# A nanobody against Roseimicrobium thioredoxin

The target, thioredoxin from Roseimicrobium: MITITDANFEAEVSDSSLPVIVDVWGDHCGSCRAMEPVLKQIATEREGQLKLCKLNLYDAPATGLRFNIRALPTFLFFKEGELVGRHSGTISKDGLLRVGGLL

The starting nanobody (VHH): QVQLVESGGGSVQAGGSLRLSCAASGTISSFEFMGWFRQAPGKEREGVAALRVSDGSTYYADSVKGRFTVSLDNAKNTVYLQMNSLKPEDTALYYCAAMEKYFSDGDQKVLYSYWGQGTQVTVSA

A model of the two together, with the target as the first chain:
Amino acid sequence: MITITDANFEAEVSDSSLPVIVDVWGDHCGSCRAMEPVLKQIATEREGQLKLCKLNLYDAPATGLRFNIRALPTFLFFKEGELVGRHSGTISKDGLLRVGGLL
Amino acid sequence: QVQLVESGGGSVQAGGSLRLSCAASGTISSFEFMGWFRQAPGKEREGVAALRVSDGSTYYADSVKGRFTVSLDNAKNTVYLQMNSLKPEDTALYYCAAMEKYFSDGDQKVLYSYWGQGTQVTVSA
Repeated sequence: MITITDANFEAEVSDSSLPVIVDVWGDHCGSCRAMEPVLKQIATEREGQLKLCKLNLYDAPATGLRFNIRALPTFLFFKEGELVGRHSGTISKDGLLRVGGLL
Repeated sequence: QVQLVESGGGSVQAGGSLRLSCAASGTISSFEFMGWFRQAPGKEREGVAALRVSDGSTYYADSVKGRFTVSLDNAKNTVYLQMNSLKPEDTALYYCAAMEKYFSDGDQKVLYSYWGQGTQVTVSA
């Protein structure tokens, strides 16, 4: 998974040729940590089909303002640089993929 | 229990300036960010500006960058939003908000959990 900051968001997300899932997380967030196995499973199963990114909100506050992030974890879905879906909170693997139109 | 109270809203013509204040009733040292949000009628509440309490770093929405400045007076526990070159599209109810540095775990972590009552800003053409 690729680490996103305020500095590289455009290059890694907006300019991506693949659909992108951005996991917006933060330190001391148990529900964020609980989603790690789910994201790792998606990364393995969908290699080459989508790009998985992580963004620590505490290190990327400008991006947090830009996308109005109010809760953690939040998952943002991008296609061709455009936000096409989002979900806040824990969710099953299939639920997450369904929100992004990736099932 | 920290309370946030906004003031300084009002009516102004396009091109004018206003300064909003947000006084905190207690210590702010446990906050990671303090900031400003706004909500226009019929629209979603959106982030406007934020300040990291520990080092004073500031962050802005693209729509206000270069026109708005957020600042902190630690001695008064007060965050300000200086709004210059105001436009009619800046008309909204403006809220002060704060995000704690660390949260107790739960199923979903709410970031900004302290909110003021809001102060109205109206910009006429």

The nanobody began with its CDR3 loop lying across target residues H28 to S31 and I69 to L72, and against target L57 and Y58. CDR1 and CDR2 met a helical patch at target P61, A62 and L65, while the framework reached target N68 and R70.

All structures and binding outcomes here were computed, and none was measured. Numbering runs sequentially along each chain, without an antibody numbering scheme. Target residues are labelled as such, and all others belong to the binder. Each mutant was made from, and compared with, the best design so far, called the parent.

## 1. Positions 50 and 102

With A to V at position 50 and Y to S at position 102, the binder was predicted to engage the target better. In CDR2, V50 still packed against target L65, offering more hydrophobic surface than alanine. In CDR3, the small S102 still met target H28. Framework W115 gained contact with target R70, while Q108 left target A71 and S88. Neither substitution could be credited alone, and both were carried forward.

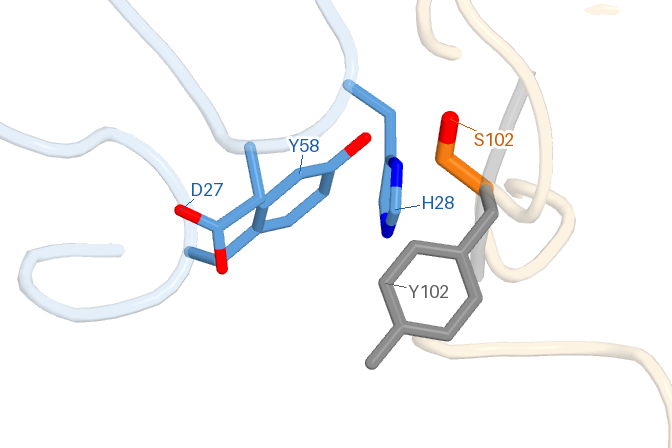
Y to S at position 102 near target D27, H28 and Y58, with the old side chain gray, the new one orange and target residues blue. Dashes in these pictures mark polar contacts in a single prediction; the discussion ignores those that don't recur across predictions.

## 2. Positions 104 and 105

Predicted binding with S to G at position 104 and D to T at position 105 held steady. Position 104 only grazed target H28 either way. D105 had packed on target H28 and formed a salt bridge with target R33, whereas T105 found no lasting partner. That charge pair therefore seemed dispensable. The parent stayed.

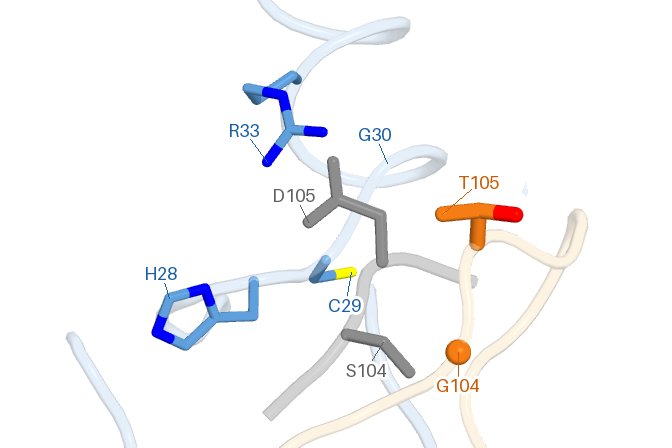
S to G at position 104 and D to T at position 105, with target H28, C29, G30 and R33.

## 3. Positions 107 and 109

Carrying D to N at position 107 and K to Y at position 109, the modelled complex appeared about as stable as the parent. Position 107 moved its backbone hydrogen bonding from target S31 to target T90. Y109 lost the lysine's hydrogen bonds to the backbone of target D27 and H28, but kept the backbone bond to target L72, which needs no particular side chain. Neither substitution was kept.

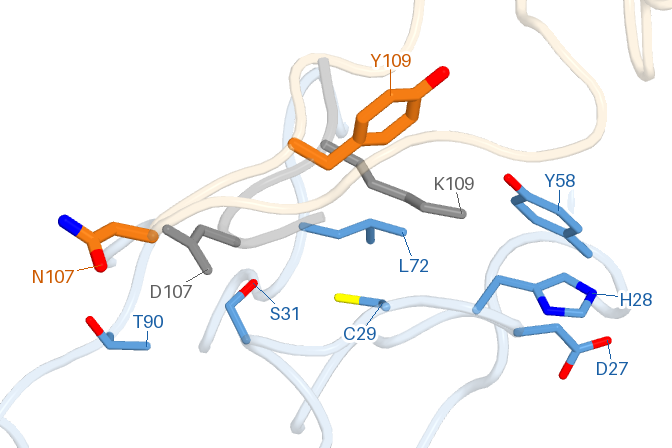
D to N at position 107 and K to Y at position 109, with target D27, H28, S31, L72 and T90.

## 4. Positions 99 and 108

M to Y at position 99 and Q to Y at position 108 gave a binder predicted to be on par with the parent. Y99 lost the methionine's packing on target Y58, while Y108 traded a backbone hydrogen bond to target S31 for packing on target A71. A loss and a gain may have cancelled. The parent remained.

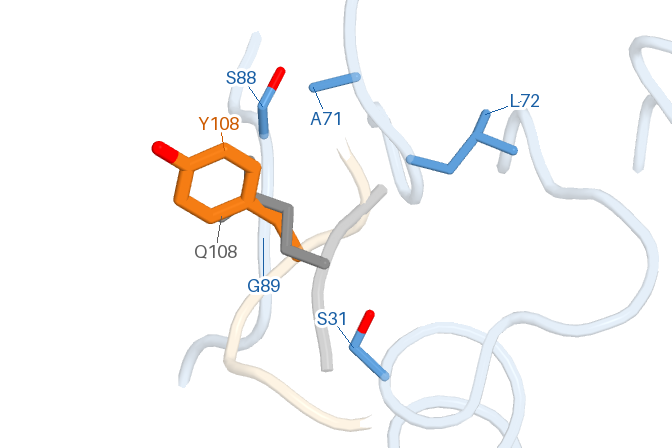
Q to Y at position 108, with target S31, A71 and L72.

## 5. Positions 103 and 108

For F to G at position 103 and Q to F at position 108, the prediction was a gain of affinity. Position 103 scarcely reached target H28 before or after. F108 gave up the bond to target S31 and laid its ring on the nonpolar target A71, and K109 gained a hydrogen bond to target Y58. Tyrosine had packed similarly without a gain, so keeping M99, lacking the hydroxyl or adding G103 could each have mattered. This mutant became the parent.

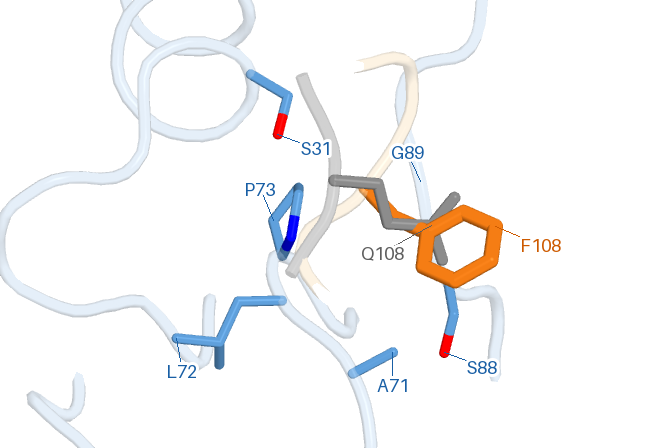
Q to F at position 108, with target S31, A71, L72 and P73.

## 6. Positions 108 and 111

With F to I at position 108 and L to D at position 111, predicted engagement was severely impaired. L111 had packed among target L57 and I69 to L72, with a backbone hydrogen bond to target R70. D111 kept only packing on target R70, and I108 lost target A71. A carboxylate is costly to bury, so it probably suited this largely hydrophobic pocket poorly. The mutant was discarded.

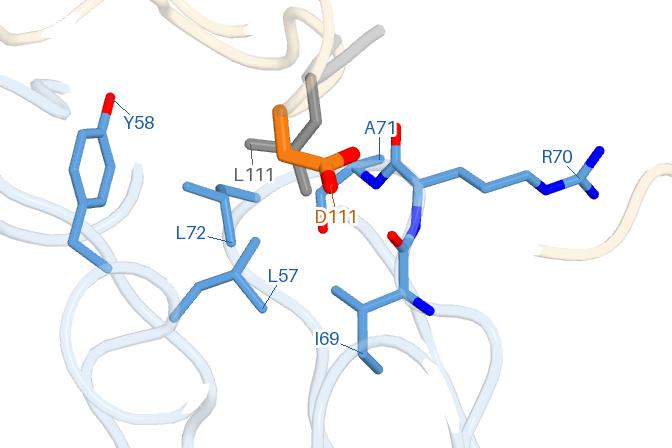
L to D at position 111, with target L57, I69, R70, A71 and L72.

## 7. Positions 59 and 111

Predicted binding with Y to R at position 59 and L to I at position 111 worsened sharply. In CDR2, R59 still packed on target P61 and A62 and added a salt bridge to target D6. I111 kept the leucine's contacts except target I69. Such modest changes hardly explained the drop, though isoleucine's branching or the missing aromatic ring may have spoiled the fit. The parent stayed.

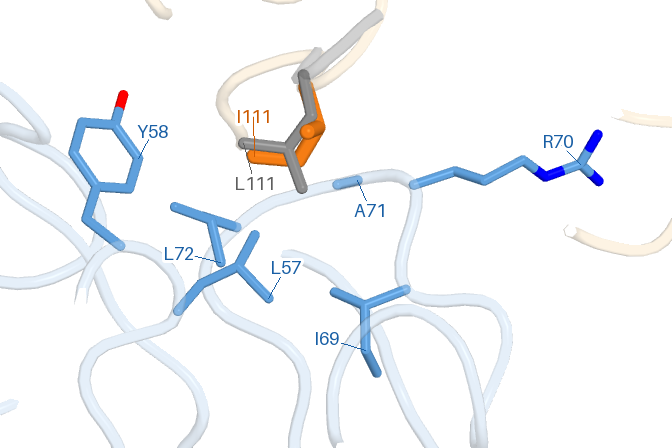
L to I at position 111, with target L57, I69, R70, A71 and L72.

## 8. Positions 110 and 112

Carrying V to I at position 110 and Y to G at position 112, the modelled complex appeared far less stable. Both original residues had only brushed the target. I110 now packed on target L72 and G112 had no steady contact, while F108 lost target A71 and K109 its bond to target D27. A flexible glycine next to L111 may have loosened the loop. Neither substitution was kept.

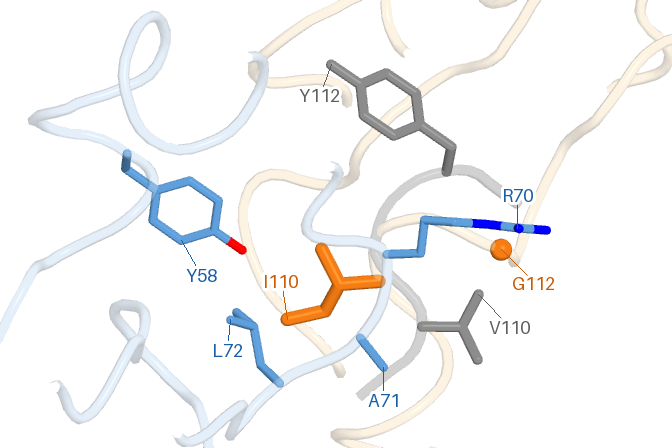
V to I at position 110 and Y to G at position 112, with target R70, A71 and L72.

## 9. Positions 55 and 109

D to T at position 55 and K to Y at position 109 made a binder expected to match the parent. Position 55, in CDR2, had no steady contact either way. Y109 lost hydrogen bonds to target D27, H28 and Y58, but packed on target L72 and kept the backbone bond there, perhaps compensating. The parent was retained.

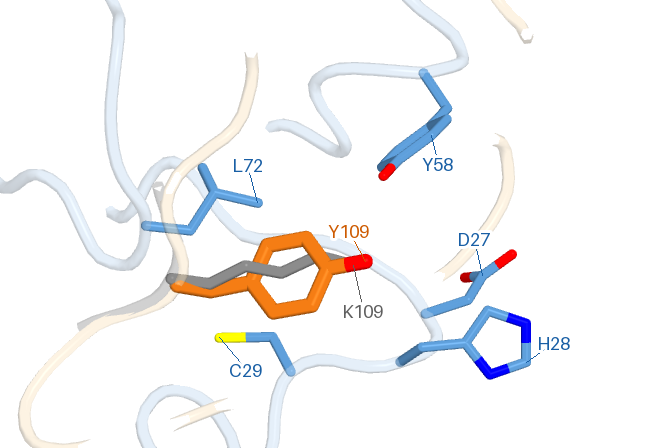
K to Y at position 109, with target D27, H28, Y58 and L72.

## 10. Positions 101 and 111

For K to E at position 101 and L to D at position 111, the prediction was a large loss of affinity. The complex could not be modelled reliably, so its contacts were unknown. K101 had only skimmed target H28 and Y58, making the charge replacing the well-packed L111 the likelier cause. The mutant was dropped.

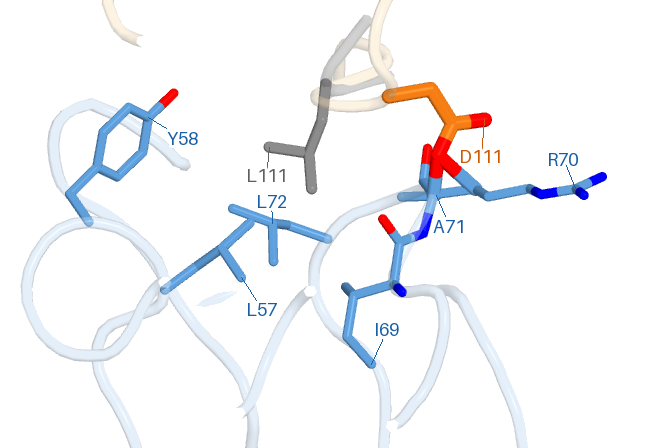
L to D at position 111, with target L57, Y58 and I69 to L72.

## 11. Positions 107 and 109

When the current parent took on D to N at position 107 and K to Y at position 109, predicted engagement was preserved. Position 107 switched its backbone bond from target T90 to target S31, the reverse of mutant 3, suggesting a mobile stretch of loop. Y109 lost target D27, H28 and C29 but stayed bonded to target Y58 and L72. The parent stood.

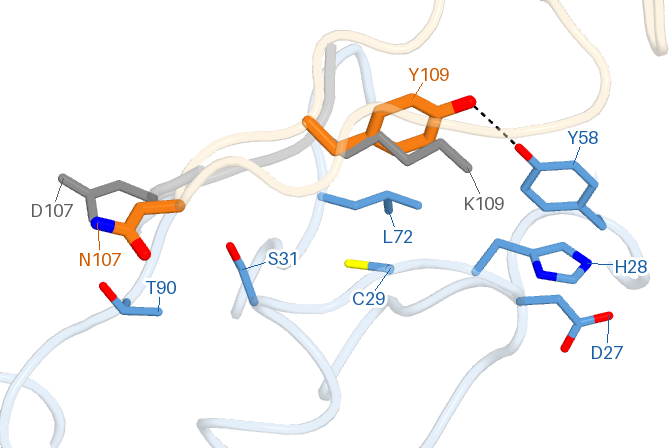
D to N at position 107 and K to Y at position 109, with target S31, Y58, L72 and T90.

## 12. Positions 59 and 101

Predicted binding with Y to F at position 59 and K to S at position 101 held. F59 packed on target P61 and A62 as tyrosine had, implying that the hydroxyl added little. S101, like the lysine, stayed at the fringe near target H28. Neither was carried forward.

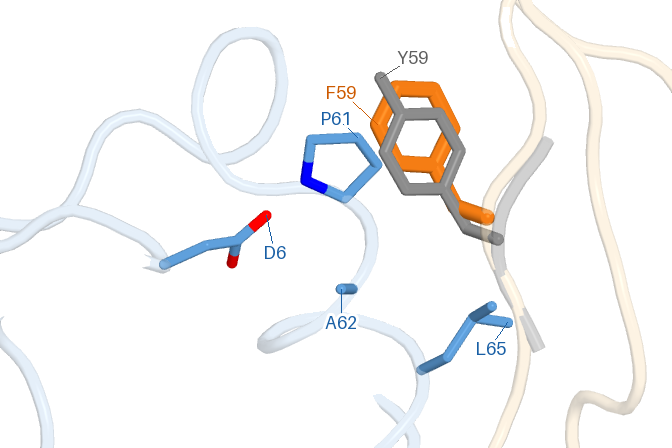
Y to F at position 59, with target D6, P61, A62 and L65.

## 13. Positions 101 and 111

Carrying K to T at position 101 and L to F at position 111, the modelled complex appeared much less stable. T101 remained peripheral. F111 kept the backbone bond to target R70 and packing on target L57 and L72, but exchanged packing on target I69 to A71 for target Y58. Since position 101 had tolerated serine, the bulky ring was the likelier problem. The parent stayed.

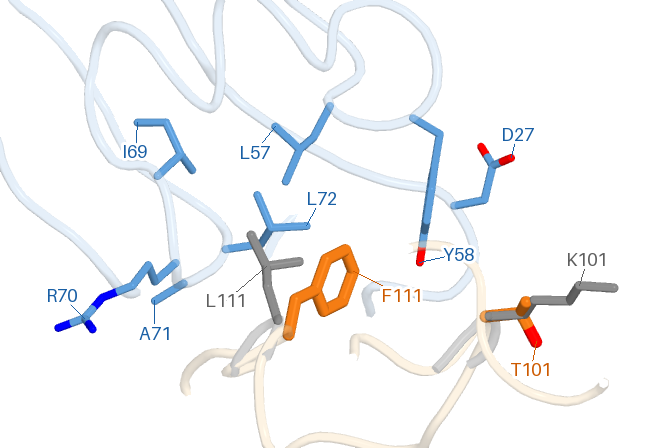
K to T at position 101 and L to F at position 111, with target L57, Y58 and I69 to L72.

## 14. Positions 52 and 59

R to L at position 52 and Y to N at position 59, both in CDR2, gave a far poorer predicted binder. R52 had hydrogen-bonded to the backbone of target Y58, which a leucine side chain cannot do, and L52 had no steady contact. N59 still met target P61 and A62, with a smaller, polar side chain. Either could have been responsible, and both were discarded.

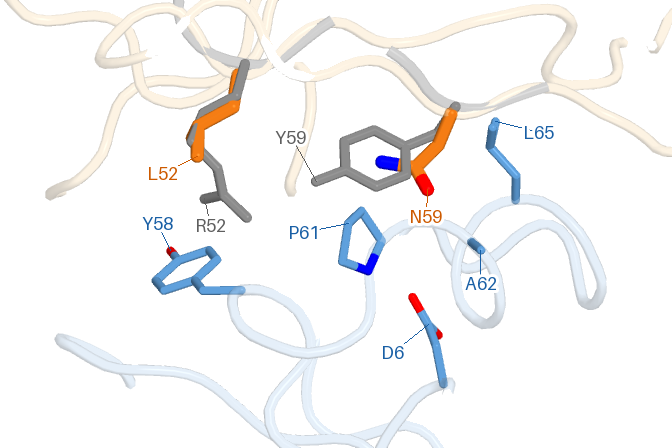
R to L at position 52 and Y to N at position 59, with target Y58, P61 and A62.

## 15. Positions 111 and 112

For L to P at position 111 and Y to E at position 112, the prediction was a steep loss of affinity. No trustworthy binding arrangement emerged. Proline lacks the amide hydrogen and restricts the backbone, so it may have broken the pairing with target R70. Losing Y112, which only grazed that residue, could also have contributed. The parent remained.

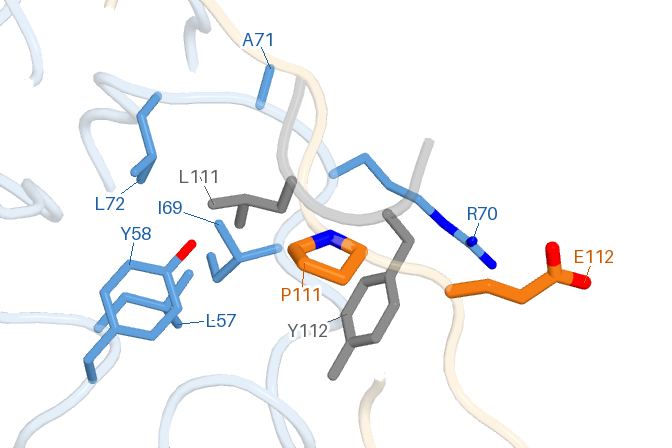
L to P at position 111 and Y to E at position 112, with target L57 and I69 to L72.

## 16. Positions 103, 105 and 110

With G to M at position 103, D to R at position 105 and V to D at position 110, predicted engagement was enhanced. M103 packed on target H28, which glycine had hardly reached. R105 lost the aspartate's hydrogen bond to target G30 and only brushed target Y58, while D110 lay loosely by the positive target R70.

The larger change was around them. F108 left target A71 to pack among target H28, C29, Y58 and L72, taking over the backbone bond to target L72 from K109. S102 gained contacts with target D27 and Y58. This rearrangement plausibly explained the gain, though no single substitution was isolated. All three were carried forward.

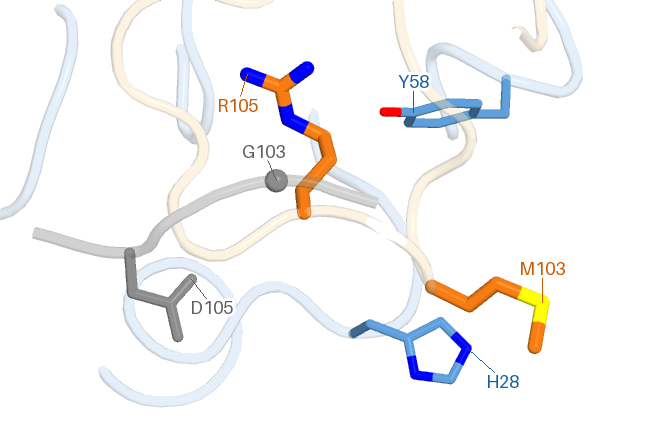
G to M at position 103 and D to R at position 105, with target H28 and Y58 and the old binder laid onto the new pose.

## 17. Positions 108 and 111

Predicted binding with F to D at position 108 and L to F at position 111 worsened greatly. D108 lost the ring's packing and its backbone bond to target L72. F111 this time retained all the leucine's partners, which pointed toward position 108, although phenylalanine at 111 had accompanied a large loss before. A new salt bridge from D110 to target R70 did not compensate. The parent stayed.

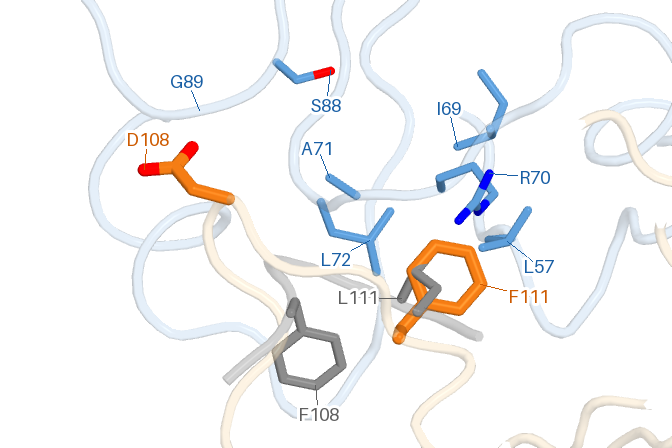
F to D at position 108 and L to F at position 111, with target L57, I69 to L72, S88 and G89.

## 18. Positions 109 and 110

Carrying K to R at position 109 and D to V at position 110, the modelled complex appeared less stable. Position 110 remained marginal, but R109, unlike the loosely placed lysine, bonded to target Y58 and the backbone of target L72. F108 lost target C29 and Y58, and M103 lost target H28. The loop seemed to slip back toward its earlier arrangement, so neither substitution was kept.

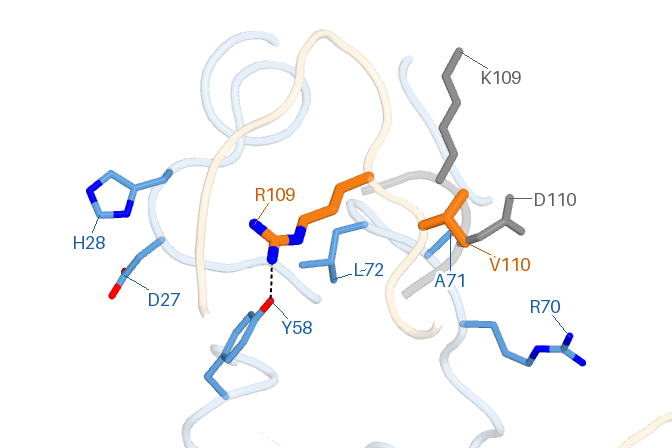
K to R at position 109 and D to V at position 110, with target H28, Y58, R70, A71 and L72.

## What this target wants

Mutant 16 was the best overall, predicted to bind far better than the start and with a confidently modelled interface. It carried V50, S102, M103, R105, F108 and D110.

Its sequence: QVQLVESGGGSVQAGGSLRLSCAASGTISSFEFMGWFRQAPGKEREGVAVLRVSDGSTYYADSVKGRFTVSLDNAKNTVYLQMNSLKPEDTALYYCAAMEKSMSRGDFKDLYSYWGQGTQVTVSA

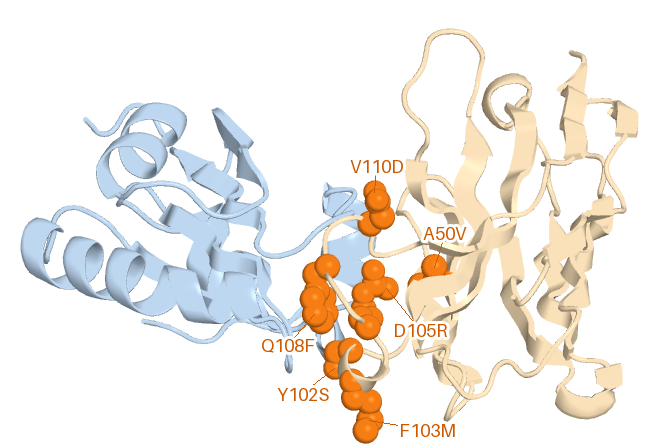
The final complex, with the target pale blue, the binder pale orange and side chains that differ from the start as orange spheres.

The predictions favored two hydrophobic anchors in CDR3, each with a backbone hydrogen bond: L111 among target L57 and I69 to L72, and F108 among target H28, C29, Y58 and L72. Every mutant replacing L111 fared far worse, even with isoleucine, although each carried a second substitution.

Around these, the favored design had M99 and S102 against target Y58, M103 on target H28, and the hydrogen-bond donor R52 at the backbone of target Y58. The helical patch appeared to suit an aromatic ring at position 59 and a small hydrophobic residue at position 50. Positions 55, 101, 104, 105 and 107 seemed tolerant, as did 109 before the loop rearranged.

The predictions argued against charge at either anchor, proline or extra bulk at 111, and replacing Y112 or R52, with the same caveat about paired substitutions. New salt bridges rescued no mutant, and the computed gains more often accompanied better nonpolar packing.